# Tuning a helical minibinder against a stink bug neuropeptide

We start with a 66-residue minibinder whose two helices lie against a largely helical surface. That surface belongs to a protein listed as a neuropeptide from Pentatominae, a stink bug subfamily, and our sequence may be just one domain of it.

The target: MFQGLSRKNMTFIERLELEFAQNYLKIHELIEKWQDTLERSRPSNLRFLDNLTTTLEYASTLLYGDLTDFKKMLDSYVAPPDGEQDVQLDALVSIWESIQPHVRVVEAAFQNIYKLL

The starting binder: MSIEEIIEILKELEGEQEEYIRYYEEEKKKYPKGSIPYRLLQQTVKFATDFYNALKEAREELEKLL

Predicted starting complex, target first:
């Protein structure tokens, strides 16, 4: 048996763990980059950006909470006995797919807010 | 960048949020009310709505300067 098959057999749970880490880092990097940009901007008196920034920071806090809750559910996963429906995995996939819209919309907002500078 | 140019960008971003609100309001209906996926999509709609309102408020304030 060839040893190279182990990478192809990465479990779906392991893939979800990788995607979780990637999304968590993405949100962190978006916030950090925006905060650096605001610090470096000379016209720091652009008040119209205050509400926009506050809204993005709050959304990011909620996303961190959602990602953390998902990680707890992922860590609690127990594979069912052979032949039984994996109801827990189905729920994890559905929840993960429902987090992605929020990540995408927040990411788009961060990317577009630079147009105002 | 001129005040007029900023106003036009804000209008474009407002429209984008309106599209997200419409789309994700429909997407969340695919799930049982009270389910975790429903609640998560509802949060997406809430963010898009809050960001839309912040954009609109900023635009309206800038329009007063014209």
């Amino acid at each position: 048996m060839f040893q190279g098959l182990s990478r192809k057999n990465m479990t779906f749970i392991e893939r979800l763990e990788l995607e979780f880490a990637q999304n968590y880092l993405k949100i962190h990097e978006l916030i950090e980059k925006w905060q650096d940009t605001l610090e470096r901007s000379r016209p720091s008196n652009l008040r119209f950006l205050d509400n926009l920034t506050t809204t993005l920071e709050y959304a990011s806090t909620l996303l961190y909470g959602d990602l953390t809750d998902f990680k707890k559910m992922l860590d609690s996963y127990v594979a069912p006995p052979d032949g039984e429906q994996d109801v827990q995995l189905d729920a994890l996939v559905s929840i993960w797919e429902s987090i992605q819209p929020h990540v995408r919309v927040v990411e788009a907002a961060f990317q577009n807010i630079y147009k105002l500078l | 960048m001129s005040i007029e140019e900023i106003i036009e960008i804000l209008k474009e971003l407002e429209g984008e949020q309106e599209e997200y609100i419409r789309y994700y309001e429909e997407e969340k209906k695919k799930y049982p009310k009270g389910s975790i996926p429903y609640r998560l999509l509802q949060q997406t709609v809430k963010f898009a709505t809050d960001f839309y309102n912040a954009l609109k408020e900023a635009r309206e304030e800038l329009e007063k300067l014209l």

The binder's first helix runs along the target from Leu116 past Asn112 to Pro101. Its second helix rests Phe47 and Phe51 on a mostly nonpolar patch around the target's Leu56 and Ala109. None of these binders has been made or tested; every structure and binding effect is a prediction.

Each variant swaps binder residues in the baseline, our best design so far, and is compared with it.

## 1. Tyr23→Glu

Tyr23, in the first helix, has no steady contact with the target. We try glutamate, and predicted binding rises.

Glu23 forms a salt bridge with the target's Arg104, which the binder's Tyr20 and Tyr24 now also engage. Pairing opposite charges probably helps anchor this helix. This variant becomes the baseline.

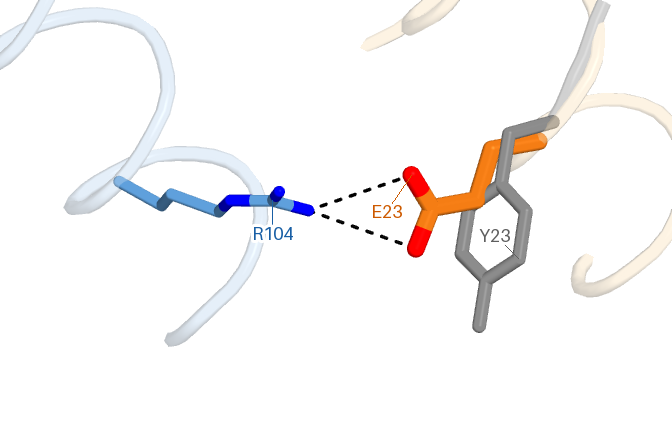
Tyr23→Glu beside the target's Arg104, with the old side chain gray, the new one orange and target residues blue. These views use one predicted model apiece and draw its polar contacts as dashes; only those that persist from model to model count as bonds in the text.

## 2. Glu61→Gln

Glu61, late in the second helix, also lacks a steady target contact. Swapping in glutamine is expected to leave a far weaker binder.

No reliable bound arrangement emerges, and the contacts don't explain why. We keep glutamate.

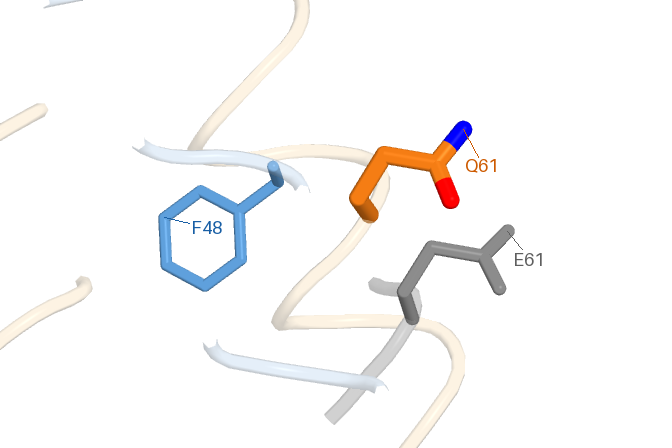
Glu61→Gln near the target's Phe48.

## 3. Thr44→Val

Thr44, in the second helix, nestles against the target's Pro101, His102 and Val105 and hydrogen-bonds to the His102 backbone. Valine here sharply weakens predicted affinity.

The binder shifts, and Val44 touches only His102. Valine has nearly threonine's shape but no hydroxyl, so that hydrogen bond probably helps position the helix. Threonine stays.

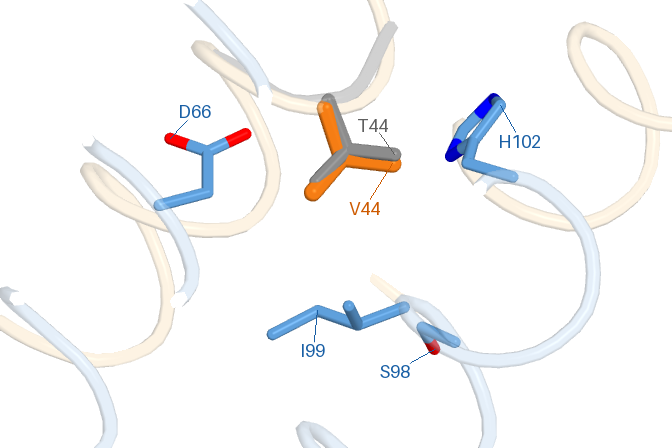
Thr44→Val near the target's Ser98, Ile99 and His102, with the old binder laid onto the new pose.

## 4. Leu40→Phe

Leu40, early in the second helix, lies against the target's Asp66, Ile95, Ser98 and Ile99. With phenylalanine, modelled binding holds about steady.

The ring keeps these partners except Ser98, while neighboring contacts come and go. Extra bulk seems tolerated but unrewarded, so the baseline stands.

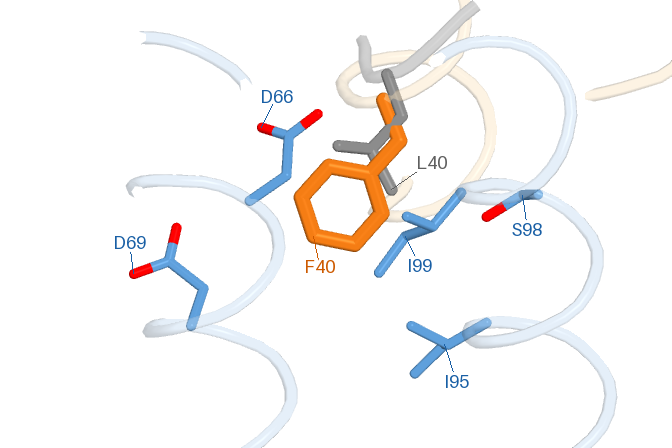
Leu40→Phe among the target's Asp66, Ile95, Ser98 and Ile99.

## 5. Glu23→Ile and Phe47→Tyr

Glu23 pairs with the target's Arg104, while Phe47 covers its Thr55, Leu56, Ala59, Val105 and Val106. Swapping in isoleucine and tyrosine should, by prediction, leave a much weaker binder.

The salt bridge disappears, and Tyr47 retains only Ala59. Either the lost charge or a poorly accommodated hydroxyl could be responsible. We keep neither swap.

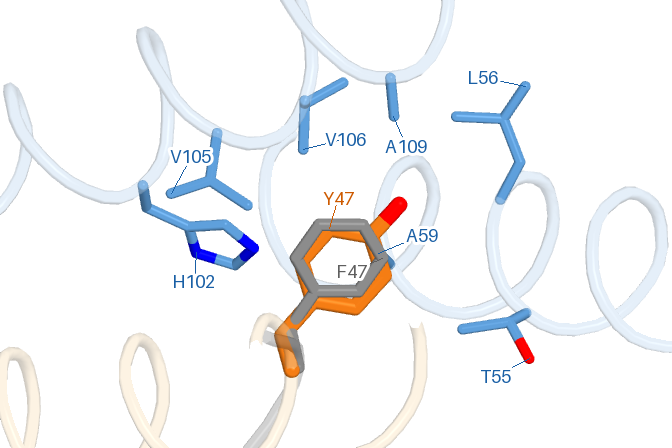
Phe47→Tyr near the target's Thr55, Leu56, Ala59, Val105 and Val106.

## 6. Arg39→Met

Arg39, in the second helix, makes no lasting target contact. Methionine here greatly weakens computed affinity.

Met39 finds no partner either, and the binder's Gln43 loses its hydrogen bond to the target's His102. The contacts offer no direct explanation. Arginine stays.

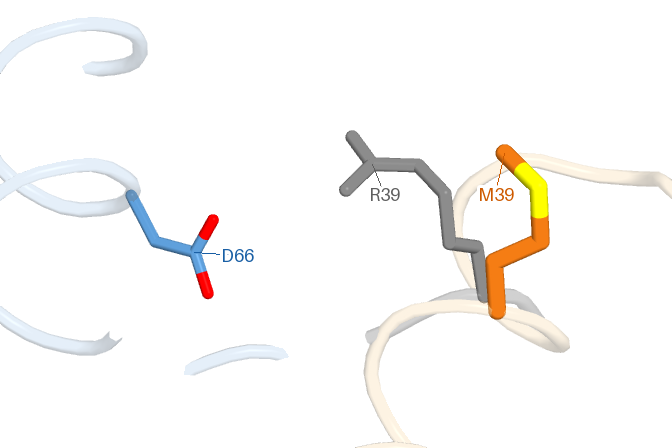
Arg39→Met near the target's Asp66.

## 7. Leu55→Val

The binder's Leu55, in the second helix, leans on the target's Leu52. We try valine, and predicted binding drops.

Val55 still reaches Leu52, but the binder's Glu57 loses its hydrogen bond to the target's Asn51. Shorter and less suited to helices, valine may support this stretch less well. We keep leucine.

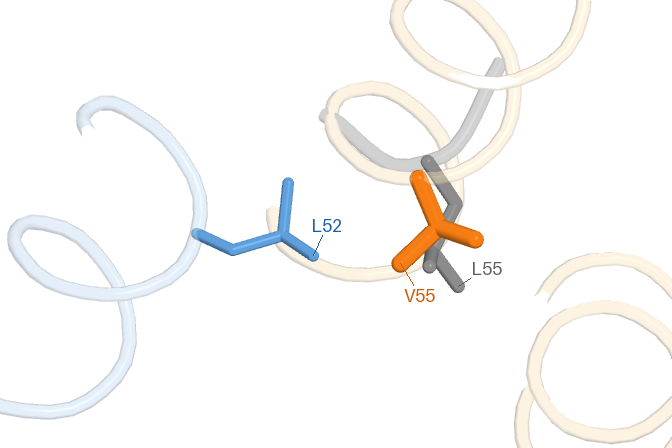
Leu55→Val against the target's Leu52.

## 8. Ile9→Ala and Asp50→Asn

Ile9, in the first helix, rests on the target's Lys115 and Leu116; Asp50, in the second, just grazes its Thr55. Swapping in alanine and asparagine gives a far weaker predicted binder.

Asn50 still grazes Thr55, but Ala9 scarcely reaches Leu116, and the binder's Leu10 loses it. Reduced nonpolar packing is a plausible cause, though the charge change could contribute. Both swaps are dropped.

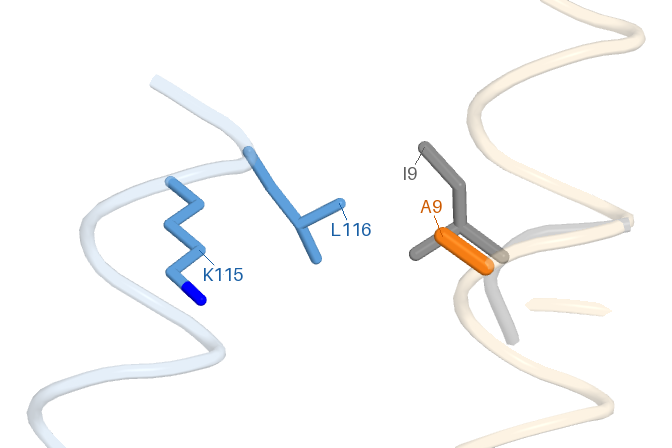
Ile9→Ala beside the target's Lys115 and Leu116.

## 9. Phe51→Lys

Phe51 sits among the target's Leu52, Thr55, Leu56 and Ala109. Lysine here severely weakens modelled affinity.

The complex has no dependable pose. Losing the broad ring, and bringing a charge to an oily patch, probably both hurt. Phenylalanine stays.

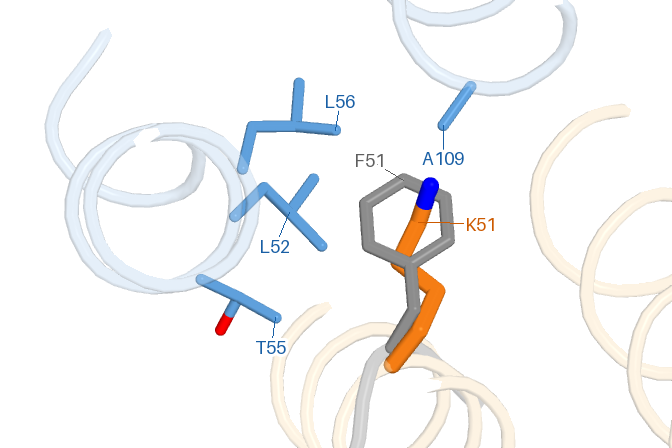
Phe51→Lys laid onto the earlier design's pose, near the target's Leu52, Thr55, Leu56 and Ala109.

## 10. Ile9→Gly and Phe51→Met

Again we change Ile9, on the target's Lys115 and Leu116, and Phe51, on the patch around its Leu56. With glycine and methionine, predicted binding falls steeply.

The binder moves, Gly9 has no steady partner, and Met51 meets the target's Val106 instead. Either swap could have removed an anchor, and glycine may also loosen the helix. The baseline stands.

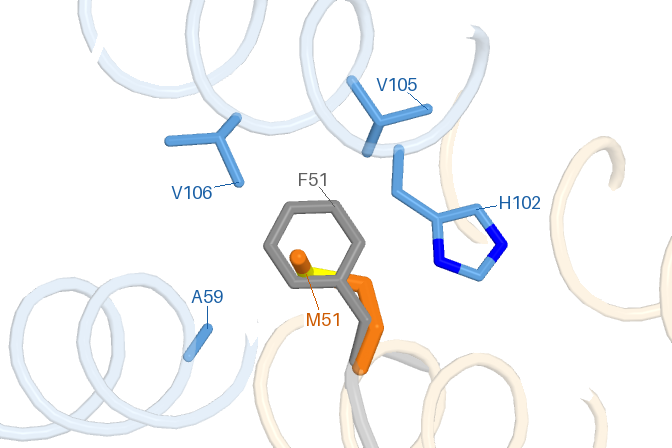
Phe51→Met near the target's Val105 and Val106, with the old binder laid onto the new pose.

## 11. Leu13→Gln and Glu57→Gln

Leu13, in the first helix, touches the target's Asn112, and Glu57 hydrogen-bonds to its Asn51. Swapping in glutamine at both should leave an about equally good binder, as modelled.

Gln13 still touches Asn112 and adds a hydrogen bond to its backbone, while Gln57 keeps the Asn51 bond. These polar partners seem comfortable with amides, but we carry neither swap forward.

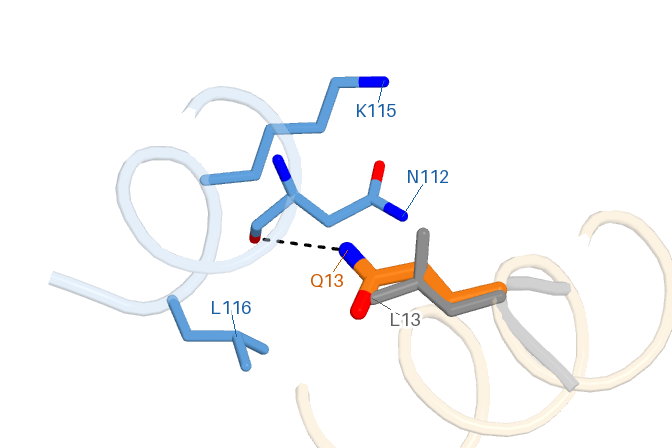
Leu13→Gln near the target's Asn112, Lys115 and Leu116.

## 12. Phe47→His

We return to Phe47, spread across the target's Thr55, Leu56, Ala59, Val105 and Val106. Histidine here greatly weakens predicted affinity.

The binder shifts, and His47 trades those partners for the target's Leu62. Perhaps this ring neither matches phenylalanine's packing nor finds a compensating hydrogen bond. Phenylalanine stays.

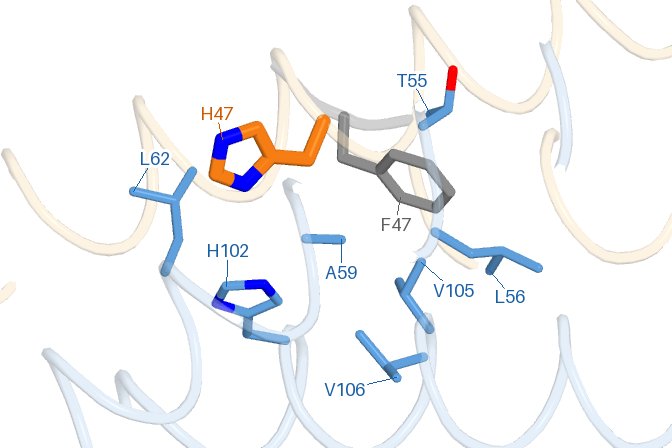
Phe47→His near the target's Leu56, Ala59, Leu62 and Val105.

## 13. Ile6→Phe

Ile6, early in the first helix, contacts the target's Phe48. We try phenylalanine, and computed binding plunges.

No trustworthy pose is found. A rigid ring may fit this corner awkwardly, though we have no contacts to confirm it. The swap is dropped.

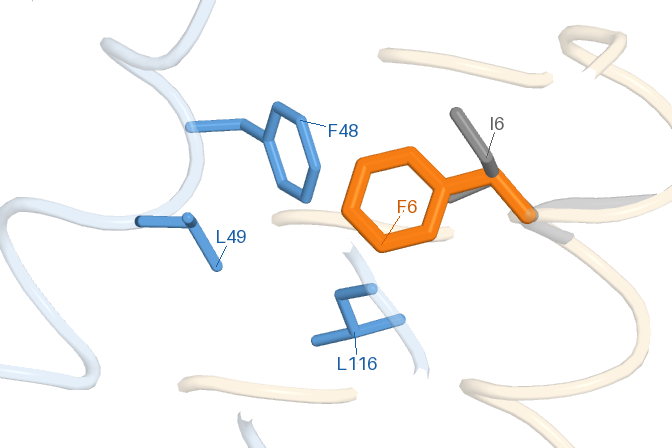
Ile6→Phe laid onto the earlier design's pose, near the target's Phe48, Leu49 and Leu116.

## 14. Ile6→Arg and Leu40→Asn

Ile6 touches the target's Phe48, and Leu40 its Asp66, Ile95, Ser98 and Ile99. Swapping in arginine and asparagine is predicted to leave a stronger binder.

Arg6 keeps Phe48 and hydrogen-bonds to the backbone of the target's Leu116. Asn40 gives up its other partners but hydrogen-bonds to Ser98, and the binder's Glu61 now meets Phe48. New hydrogen bonds at both ends of the interface may explain the gain, though we can't divide the credit. Both swaps enter the baseline.

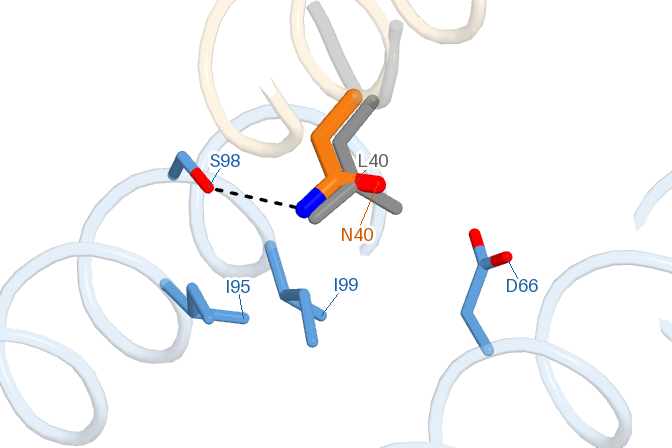
Leu40→Asn near the target's Asp66, Ile95, Ser98 and Ile99.

## 15. Arg6→Phe and Glu23→Asp

Arg6 engages the target's Phe48 and Leu116 backbone, and Glu23 its Arg104. Phenylalanine and aspartate together sharply weaken predicted affinity.

Phe6 touches the target's Leu46, Phe48 and Leu116 but cannot form the hydrogen bond. Asp23 keeps the charge yet loses the salt bridge, probably for lack of reach. Either loss could matter, and we keep neither swap.

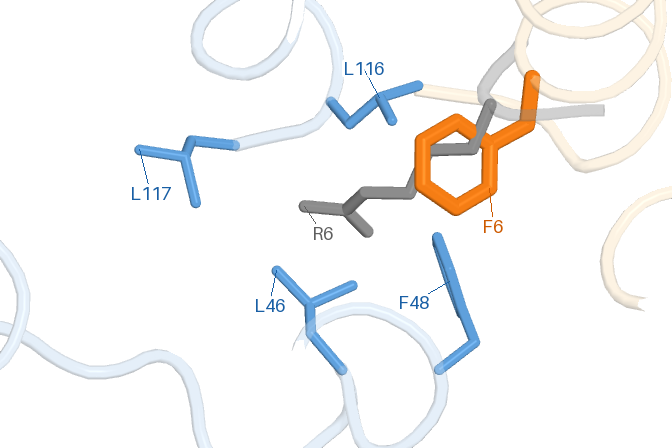
Arg6→Phe among the target's Leu46, Phe48, Leu116 and Leu117.

## 16. Tyr24→Val

Tyr24, in the first helix, lies on the target's Pro101 and Val105 and hydrogen-bonds to its Arg104. With valine, modelled binding drops.

Val24 only brushes Pro101. The Glu23 salt bridge and the hydrogen bond from the binder's Thr44 also vanish, suggesting that tyrosine steadies a wider network. It stays.

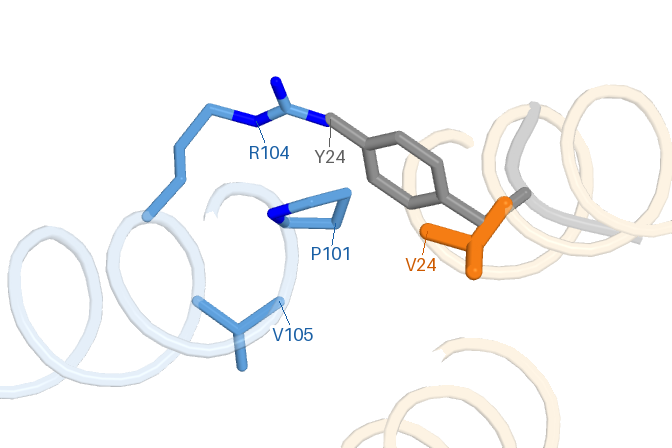
Tyr24→Val beside the target's Pro101, Arg104 and Val105.

## 17. Tyr20→Lys and Glu57→Ala

Tyr20, in the first helix, rests on the target's Val105, and Glu57 hydrogen-bonds to its Asn51. Swapping in lysine and alanine is expected to leave a weaker binder.

Lys20 has no steady partner, Ala57 hardly reaches Asn51, and the binder's Glu23 and Tyr24 lose their bonds to the target's Arg104. A positive charge near that arginine may be unwelcome, but the lost Asn51 bond could also count. The baseline stands.

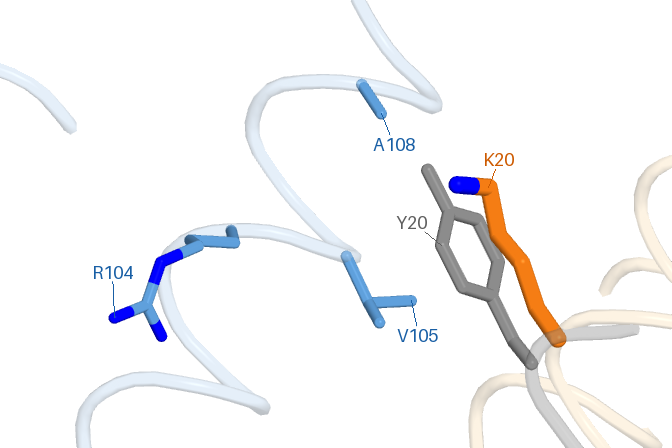
Tyr20→Lys near the target's Arg104, Val105 and Ala108.

## 18. Phe47→Asp

In this baseline, Phe47 covers the target's Leu56, Ala59, Val105, Val106 and Ala109. Aspartate here leaves predicted affinity about as it is.

Asp47 keeps Ala59 and hydrogen-bonds to the target's His102, while the binder's Phe51 picks up Ala59 and Val105 and releases Leu52. The new bond and repacking may offset the missing ring. With no clear gain, we keep phenylalanine.

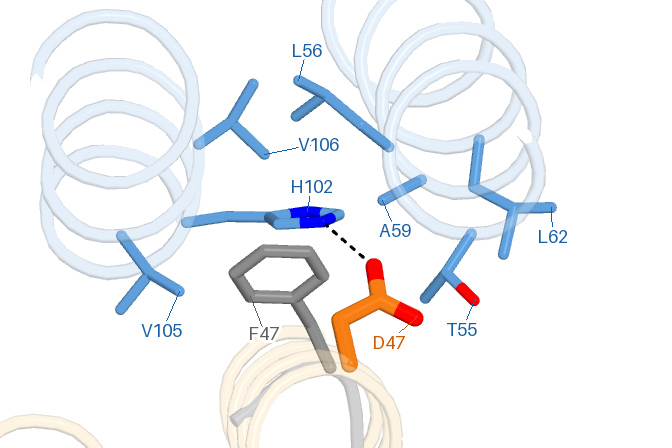
Phe47→Asp near the target's Ala59, His102 and Val105.

## What this target wants

Our best design is variant 14, carrying Ile6→Arg, Tyr23→Glu and Leu40→Asn. It has a confidently modelled interface and is predicted to bind far better than the start.

Its sequence: MSIEERIEILKELEGEQEEYIREYEEEKKKYPKGSIPYRNLQQTVKFATDFYNALKEAREELEKLL

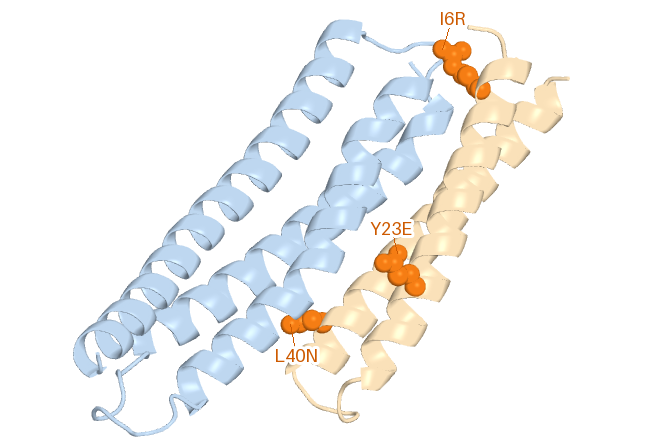
The final complex, with the target pale blue, the binder pale orange and side chains that differ from the start as orange spheres.

The predictions favor a nonpolar center held by well-placed polar contacts. On the binder's second helix, they favor phenylalanine at 51 against the target's Leu56 patch, leucine at 55 on its Leu52, and threonine's hydroxyl at 44 for its His102 backbone. Position 47 takes phenylalanine or, at least in the later baseline, aspartate.

On the first helix, they favor glutamate at 23 to reach the target's Arg104, with tyrosine at 24 and probably at 20. Paired swaps suggest keeping a sizeable nonpolar residue at 9 for the target's Leu116. At the interface's ends, the binder's Arg6 and Asn40 are favored together as hydrogen-bonding partners.

The predictions argue against phenylalanine at binder position 6, lysine at 51, histidine and possibly tyrosine at 47, and valine at 24, 44 or 55. They also favor keeping the binder's Arg39 and Glu61, which proved sensitive even when they had no steady contact with the target.